Binder substitutions against a bacterial YHS domain-containing protein

The target is a bacterial YHS domain-containing protein: MGPIVDADWALYHLSRVLWDPIDPRRLGSLEDSLQYRVNGEVYRFASAATLRRFMRTPELWAGVVRDPITTRRFVPSSRSPAAYWFGGPYFFESESTKAEFLTDPVRYQIIRRM

The starting binder is an 88-residue miniprotein: SEELTKKEKKWLLKYIKIFRDGLIEVIEQDNLKGVSESHLDLLKDLVDKFREQAKRVKNKKDKKKLEDAIDDAEDALKELIKEVKKAQ

Computed backbone of the complex, before any changes:
């Protein structure tokens, strides 16, 4: 990905990434062991306990994500198709977009530094 | 609220600088059409949250360092808002 393709999305993510999604009163840690990816976006956690809770049901806590095929923003649910790729789950709007992602995940993956 | 720990002060300062640098990176891409007002409001709220966290610091030198970093980040946000307005 490299360059900022969608400034509006980048600013939204920047406003979100600094807080523990389970305990939003606490800032997430910058330690590598206290992070997790959902749809390529990085989430950070104040503790191992909040990280573990998030990892059990990431669709409940991730908030708005972006389908890597359509680039549309949506909120995932337990019914959202999912596949695991490079450090975490990707949730999709449909089985069709999941299937296309899986034809070439490297092409469609989202890589964020933060 | 409780005083920030030494570790929390260090993380807060790093977050403020990452936030500032992220804003500057977005400004430098010069592709600001379609940036929503609601997302700019979220960024303003984040600056306010940084200032609230700085209130949990008693050491005057540490507090000054945090407040100076917050001021720099707010200046970057003001520049971003200005550039977004130009792009609309």
């Amino acid at each position: 990905m490299g360059p900022i393709v969608d400034a509006d999305w980048a600013l939204y993510h920047l406003s979100r990434v600094l807080w523990d999604p389970i305990d939003p009163r606490r800032l997430g840690s910058l330690e590598d062991s206290l992070q997790y990816r959902v749809n390529g976006e990085v989430y950070r956690f104040a503790s191992a306990a909040t990280l573990r809770r998030f990892m059990r049901t990431p669709e409940l806590w991730a908030g708005v994500v972006r389908d890597p095929i359509t680039t549309r923003r949506f909120v995932p649910s337990s019914r959202s198709p999912a596949a695991y790729w490079f450090g975490g789950p990707y949730f999709f709007e449909s089985e069709s977009t999941k299937a296309e992602f899986l034809t070439d995940p490297v092409r469609y993956q989202i890589i964020r530094r933060m | 609220s409780e005083e920030l720990t030494k570790k929390e002060k260090k993380w807060l300062l790093k977050y403020i600088k990452i936030f500032r640098d992220g804003l500057i990176e977005v400004i430098e891409q010069d592709n600001l059409k379609g940036v929503s007002e609601s997302h700019l409001d979220l960024l303003k709220d984040l600056v306010d949250k940084f200032r609230e966290q700085a209130k949990r610091v008693k050491n005057k030198k540490d507090k000054k360092k945090l407040e100076d970093a917050i001021d720099d980040a707010e200046d970057a946000l003001k520049e971003l808002i200005k550039e977004v307005k130009k792009a609309q």

All structures and effects on binding are computed predictions, not measurements.

Round 1 makes Leu23→Phe in the starting binder, which is the parent sequence until a variant betters it. Leu23, in helix 1, only grazes target Leu11 and Leu14. Compared with the parent sequence, the variant shows essentially no change in predicted affinity and is set aside. Phe23 just brushes target Leu11, so the larger side chain seems to add no useful packing.

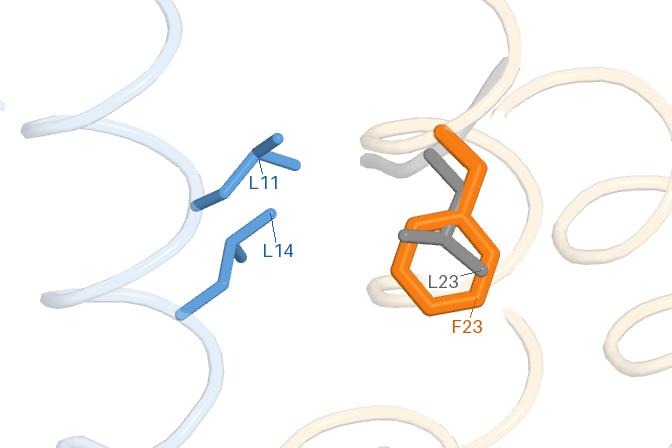
Binder Leu23→Phe, with the old side chain in gray, the new one in orange, and target Leu11 and Leu14 in blue. In every panel, a dashed line is a polar contact in that particular model; some don't hold up in repeat predictions, and the text doesn't count them.

Round 2 tries Gly34→Asn + Lys49→Trp. Gly34, in the binder's loop, lightly touches target Asp8, while Lys49, in helix 2, rests on target Trp19. Relative to the parent sequence, predicted binding deteriorates. The variant cannot be placed reliably on the target, and neither substitution can be blamed alone.

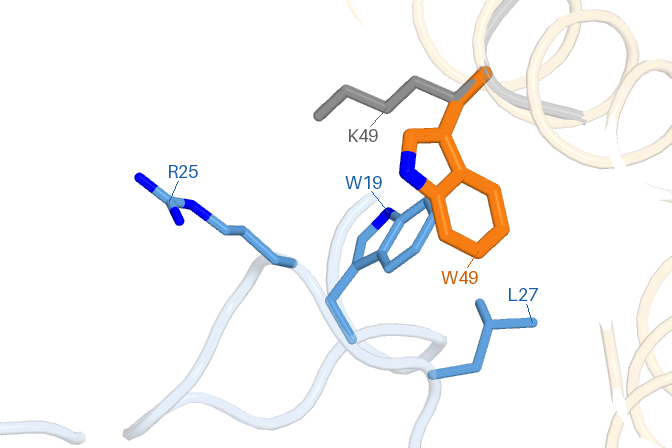
Binder Lys49→Trp, laid onto the parent's pose, with target Trp19, Arg25 and Leu27.

Round 3 combines Phe19→Ile + Val35→Asp. Phe19, in helix 1, skims target Leu14 and Leu18, and loop residue Val35 packs against target Ala7 and Leu11. Modelled affinity declines from that of the parent sequence. No dependable complex emerges. A charge against nonpolar surface could be costly, but this pair alone cannot separate the two effects.

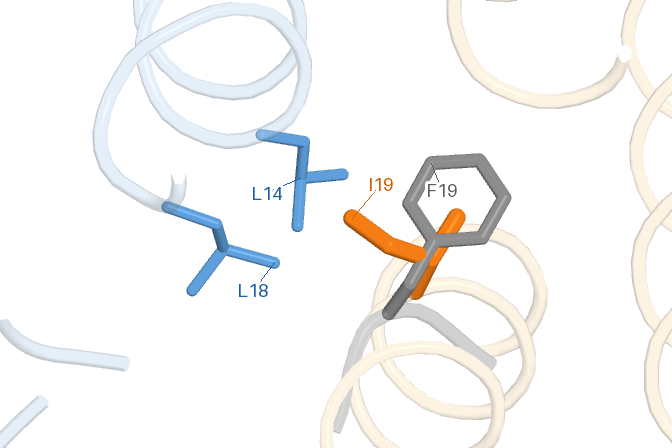
Binder Phe19→Ile with target Leu14 and Leu18.

Round 4 makes Gln29→Ile in helix 1, where the glutamine lies against target Ile4. The variant shows about the same predicted affinity as the parent sequence, which stays in place. Ile29 meets target Ala7 instead, apparently trading one contact for another of similar worth.

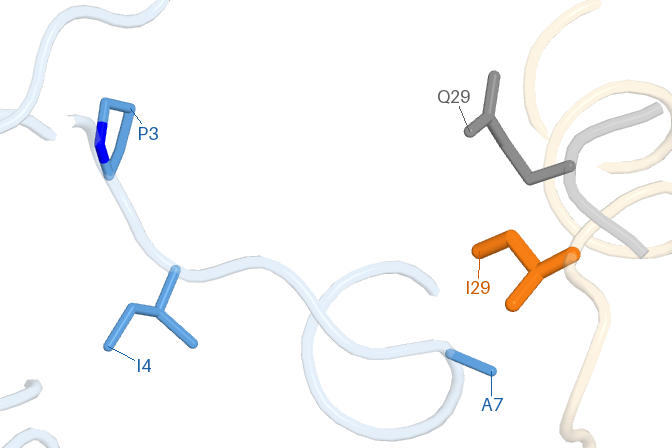
Binder Gln29→Ile with target Pro3, Ile4 and Ala7.

Round 5 tests Val26→Phe, at a helix 1 position that sits against target Ala7 and Leu11. Computed binding weakens relative to the parent sequence. The bound arrangement is uncertain, but a phenyl ring may be too large for the space valine fills against the target's helix.

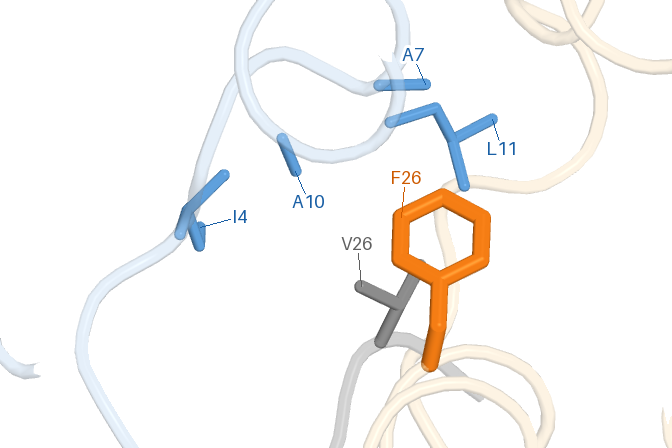
Binder Val26→Phe with target Ile4, Ala7, Ala10 and Leu11.

Round 6 pairs Phe19→Met + Ser36→Tyr. Phe19 has marginal contact with target Leu14 and Leu18, while loop residue Ser36 hydrogen-bonds to target Asp8 through both backbone and side chain. Predicted affinity falls below that of the parent sequence, and no reliable pose results. Losing the small hydroxyl partner of target Asp8 is a plausible cause, though the methionine may contribute.

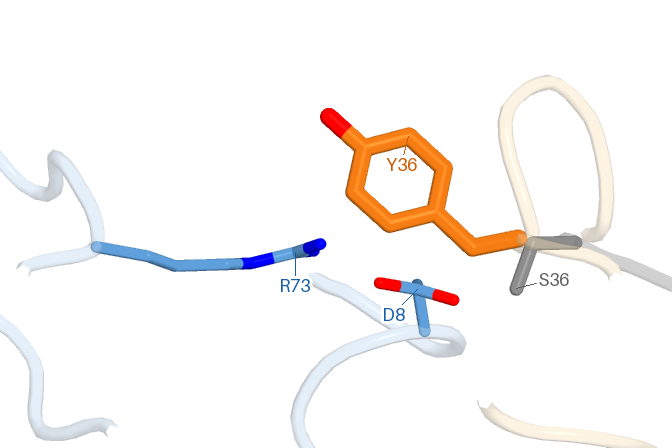
Binder Ser36→Tyr with target Asp8 and Arg73.

Round 7 takes Phe19→Ile alone, replacing the ring that skims target Leu14 and Leu18. Expected affinity shows no real change, and the parent sequence keeps Phe19. Ile19 packs against both leucines without evident benefit. Its tolerance here points to Val35→Asp as the likely liability in round 3.

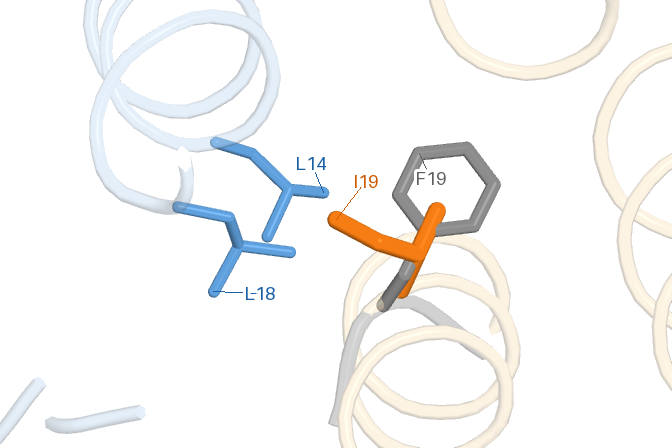
Binder Phe19→Ile beside target Leu14 and Leu18.

Round 8 makes Leu32→Ile in the loop, where the leucine only just reaches target Ala7. Relative to the parent sequence, modelled binding deteriorates. The variant has no trustworthy pose, and so faint an original contact does not explain the loss.

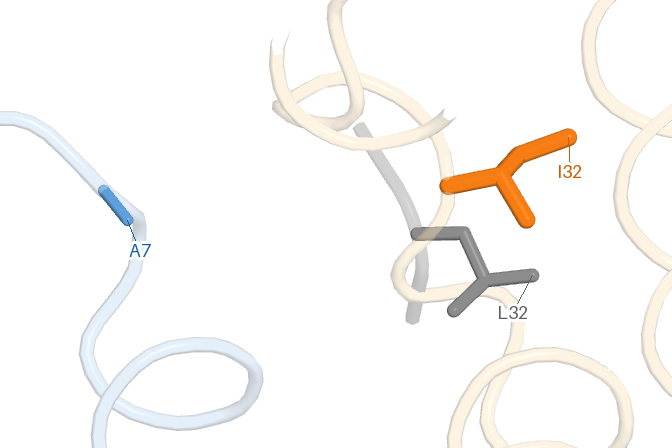
Binder Leu32→Ile with target Ala7.

Round 9 tries Tyr15→Phe in helix 1. The tyrosine lies against target Leu18, Leu27, Gly28 and Leu30 and hydrogen-bonds to the backbone of that glycine. Predicted affinity hardly departs from that of the parent sequence, which is retained. Phe15 contacts target Val17, Leu18 and Met114, and binder Glu25 picks up target Met1. Either the hydrogen bond is worth little or the new packing offsets its loss.

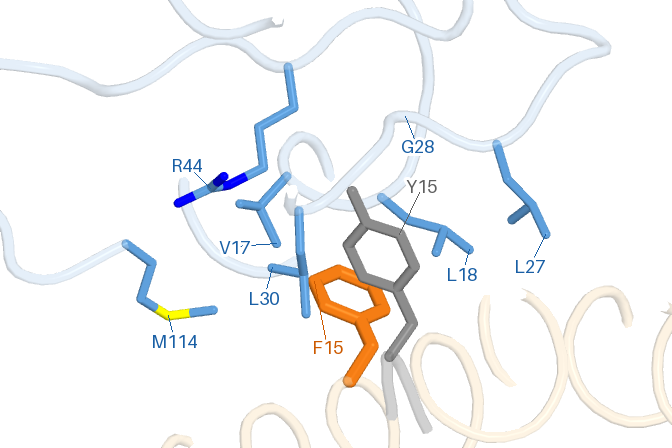
Binder Tyr15→Phe with target Val17, Leu18, Leu27, Gly28, Leu30 and Met114.

Round 10 makes Leu42→Phe in helix 2, where the leucine rests on target Tyr12 and Ser15. Compared with the parent sequence, the variant shows a loss of predicted affinity. Its contacts cannot be assigned with confidence, though a rigid ring may fit this spot less well than leucine does.

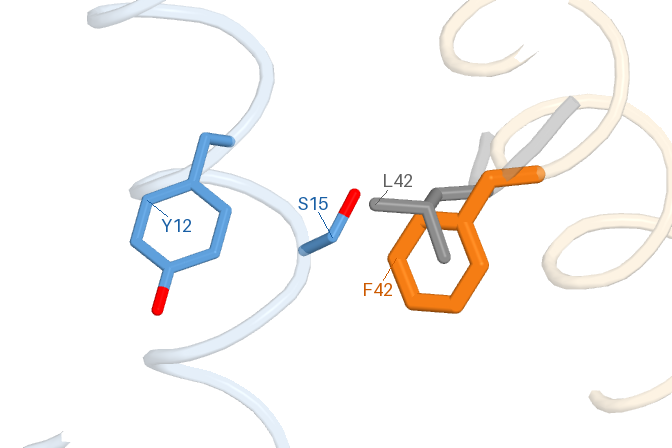
Binder Leu42→Phe with target Tyr12 and Ser15.

Round 11 tests Phe50→Glu, replacing a helix 2 ring that leans on target Leu18. Computed binding persists roughly unchanged, and the parent sequence keeps Phe50. Glu50 scarcely reaches that leucine, and binder Tyr15 loses contact with target Leu27. In this background, the ring at position 50 appears to contribute little.

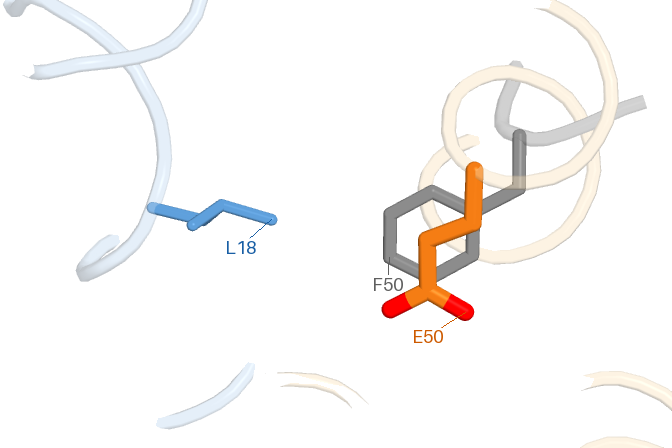
Binder Phe50→Glu with target Leu18.

Round 12 makes Trp11→Asp in helix 1, where the indole lies against target Ser29 and Glu31. Predicted affinity improves, and the variant becomes the parent sequence. Asp11 contacts target Leu30 instead. A small polar residue may suit this largely polar stretch of loop better than a bulky ring, although no new salt bridge or hydrogen bond accounts for the gain.

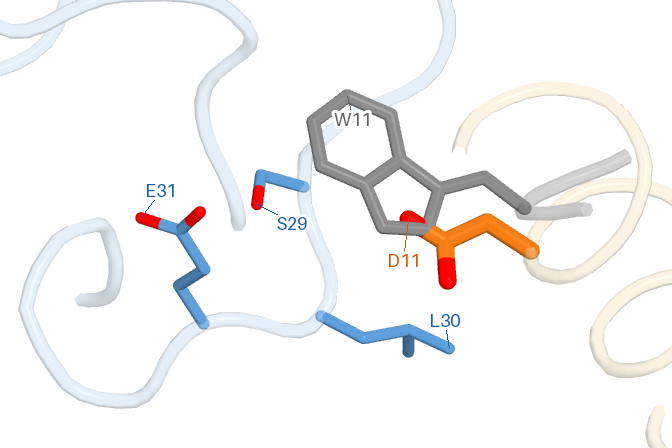
Binder Trp11→Asp with target Ser29, Leu30 and Glu31.

Round 13 tries Val35→Asn, at the loop position that covers target Ala7 and Leu11. The variant shows lower modelled affinity than the parent sequence and finds no convincing pose. Together with the aspartate in round 3, this suggests that the patch needs a nonpolar partner, since even an uncharged polar group fares poorly.

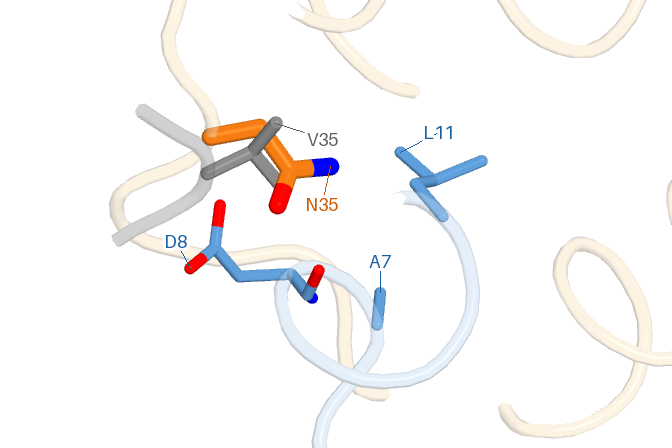
Binder Val35→Asn with target Ala7, Asp8 and Leu11.

Round 14 repeats Val26→Phe with Asp11 now in the binder and the valine still against target Ala7 and Leu11. Relative to the parent sequence, predicted binding deteriorates sharply. Again the complex is unresolved, and losses in both backgrounds support the idea that the ring crowds this site.

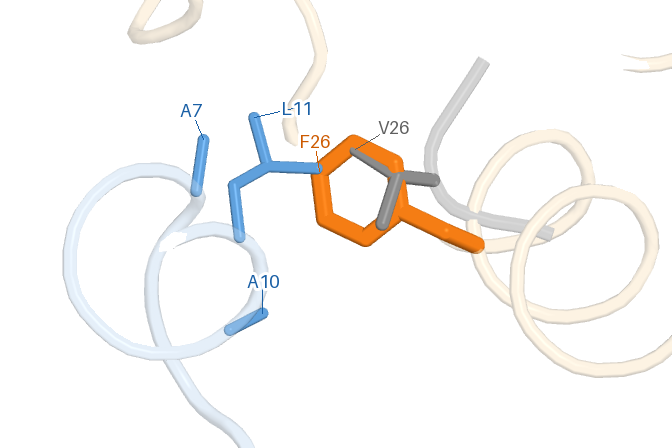
Binder Val26→Phe with target Ala7, Ala10 and Leu11.

Round 15 makes Tyr15→Ser. The tyrosine still touches target Leu18, Leu27, Gly28 and Leu30, with its hydrogen bond to the glycine backbone. Computed affinity improves greatly, and Ser15 joins the parent sequence. The serine keeps only the contact with target Leu27, but distant contacts change. Binder Gln29 meets target Pro3 and hydrogen-bonds to the backbone of target Ile4, binder Asn31 bonds to the backbone of target Val5, and binder Val26 leaves target Ala7. Since phenylalanine here is neutral, removing the ring probably matters, perhaps by letting helix 1 settle against the target's N-terminal segment.

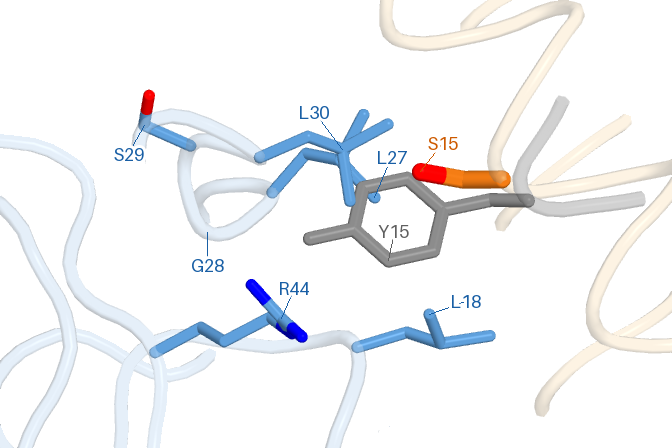
Binder Tyr15→Ser with target Leu18, Leu27, Gly28 and Leu30.

Round 16 combines Asp30→Gly + Leu46→Ser. Loop residue Asp30 has no consistent target contact, while Leu46, in helix 2, now lies against target Ser15 and Trp19. The variant shows a gain in predicted affinity, and both substitutions enter the parent sequence. Gly30 grazes target Ile4 and Ala7, and Ser46 hydrogen-bonds to target Trp19 and the backbone of target Ser15.

Elsewhere, binder Gln29 now bonds to the target Ile4 backbone through its own backbone, binder Leu43 reaches target Leu14, and binder Gln53 bonds to the backbone of target Arg25. Binder Asn31 loses its bond to target Val5, and binder Leu42 leaves target Ser15. Glycine may relax the loop while serine lets helix 2 sit closer, but neither can be credited separately.

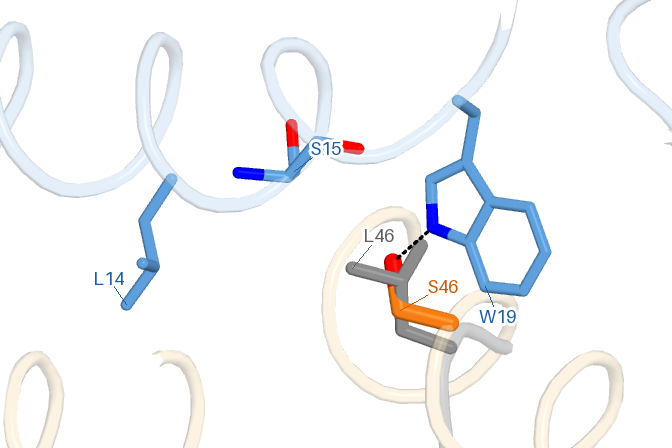
Binder Leu46→Ser with target Leu14, Ser15 and Trp19.

Round 17 tests Phe50→Val, with the ring now resting on target Trp19. Modelled binding weakens severely relative to the parent sequence, leaving no reliable pose. Valine may be too short to reach the indole, and its branched side chain is less suited to a helix. Glutamate is tolerated in round 11, when the ring's partner is target Leu18, so the position may have gained importance as the interface shifted.

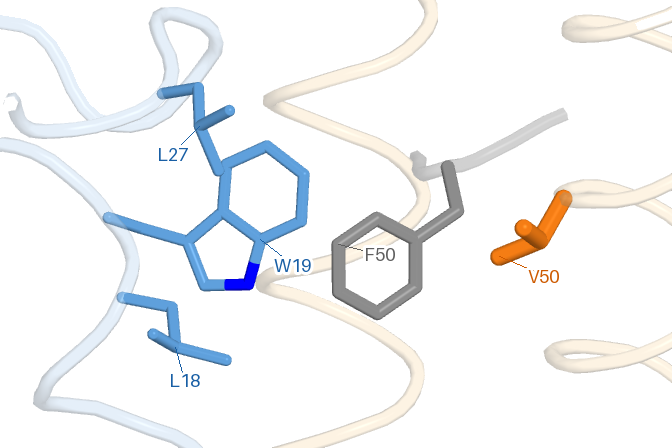
Binder Phe50→Val, laid onto the parent's pose, with target Leu18, Trp19 and Leu27.

Round 18 makes Ser46→Trp, replacing the serine that hydrogen-bonds to target Trp19 and the backbone of target Ser15. Predicted affinity declines steeply from that of the parent sequence. Trp46 packs against both residues and keeps a bond to the serine backbone, but the bond to target Trp19 disappears. Binder Gln53 also loses its contacts with target Trp19 and Arg25. The bulky indole likely props this part of helix 2 away from the target.

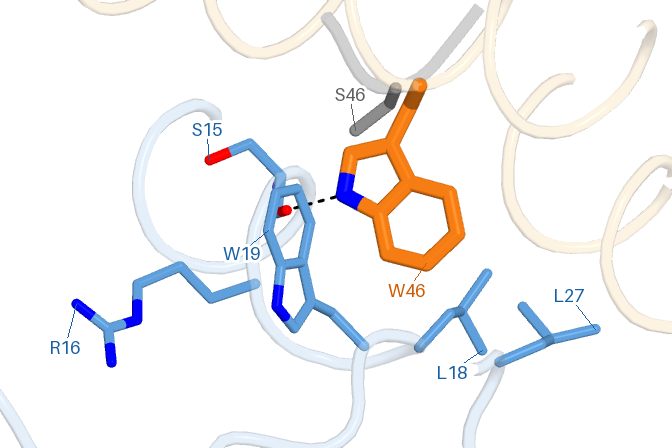
Binder Ser46→Trp with target Ser15, Arg16, Leu18, Trp19 and Leu27.

The best design overall comes from round 16 and carries Trp11→Asp + Tyr15→Ser + Asp30→Gly + Leu46→Ser. It has a confidently modelled interface and far better predicted binding than the starting binder. Its sequence is: SEELTKKEKKDLLKSIKIFRDGLIEVIEQGNLKGVSESHLDLLKDSVDKFREQAKRVKNKKDKKKLEDAIDDAEDALKELIKEVKKAQ

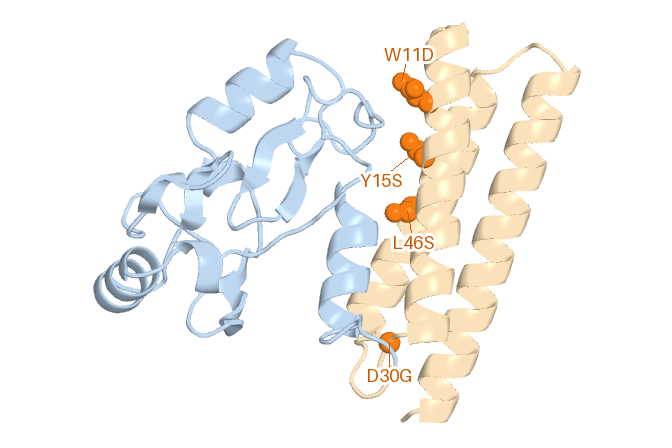
The whole final complex, with the target in pale blue, the binder in pale orange, and side chains that differ from the start as orange spheres.

The predictions favor a binder that covers target Leu11, Tyr12, Leu14 and Leu18 with nonpolar side chains, supplied here by Phe19, Leu23, Val26, Val35, Leu42, Leu43 and Leu80. Binder positions 26, 35 and 42 do best with the aliphatic residues they start with, while positions 19 and 23 tolerate the hydrophobic exchanges tried. Polar contacts surround this core: binder Ser36 and His39 hydrogen-bond to target Asp8, the backbone of binder Gln29 pairs with target Gly2 and Ile4, and binder Lys7 forms a salt bridge with target Glu31.

They also favor small polar residues at binder positions 11 and 15, facing the target's loop from Leu27 to Glu31. Around target Trp19, the preferred arrangement is a small hydrogen-bonding residue at binder position 46, whose gain comes together with Gly30, alongside Lys49, an aromatic Phe50 and Gln53. The changes to avoid for predicted affinity are aromatic bulk at binder positions 26, 42 and 46, a polar residue at 35, isoleucine at 32, valine at 50 and, less certainly, tyrosine at 36 or the pairing of Asn34 with Trp49.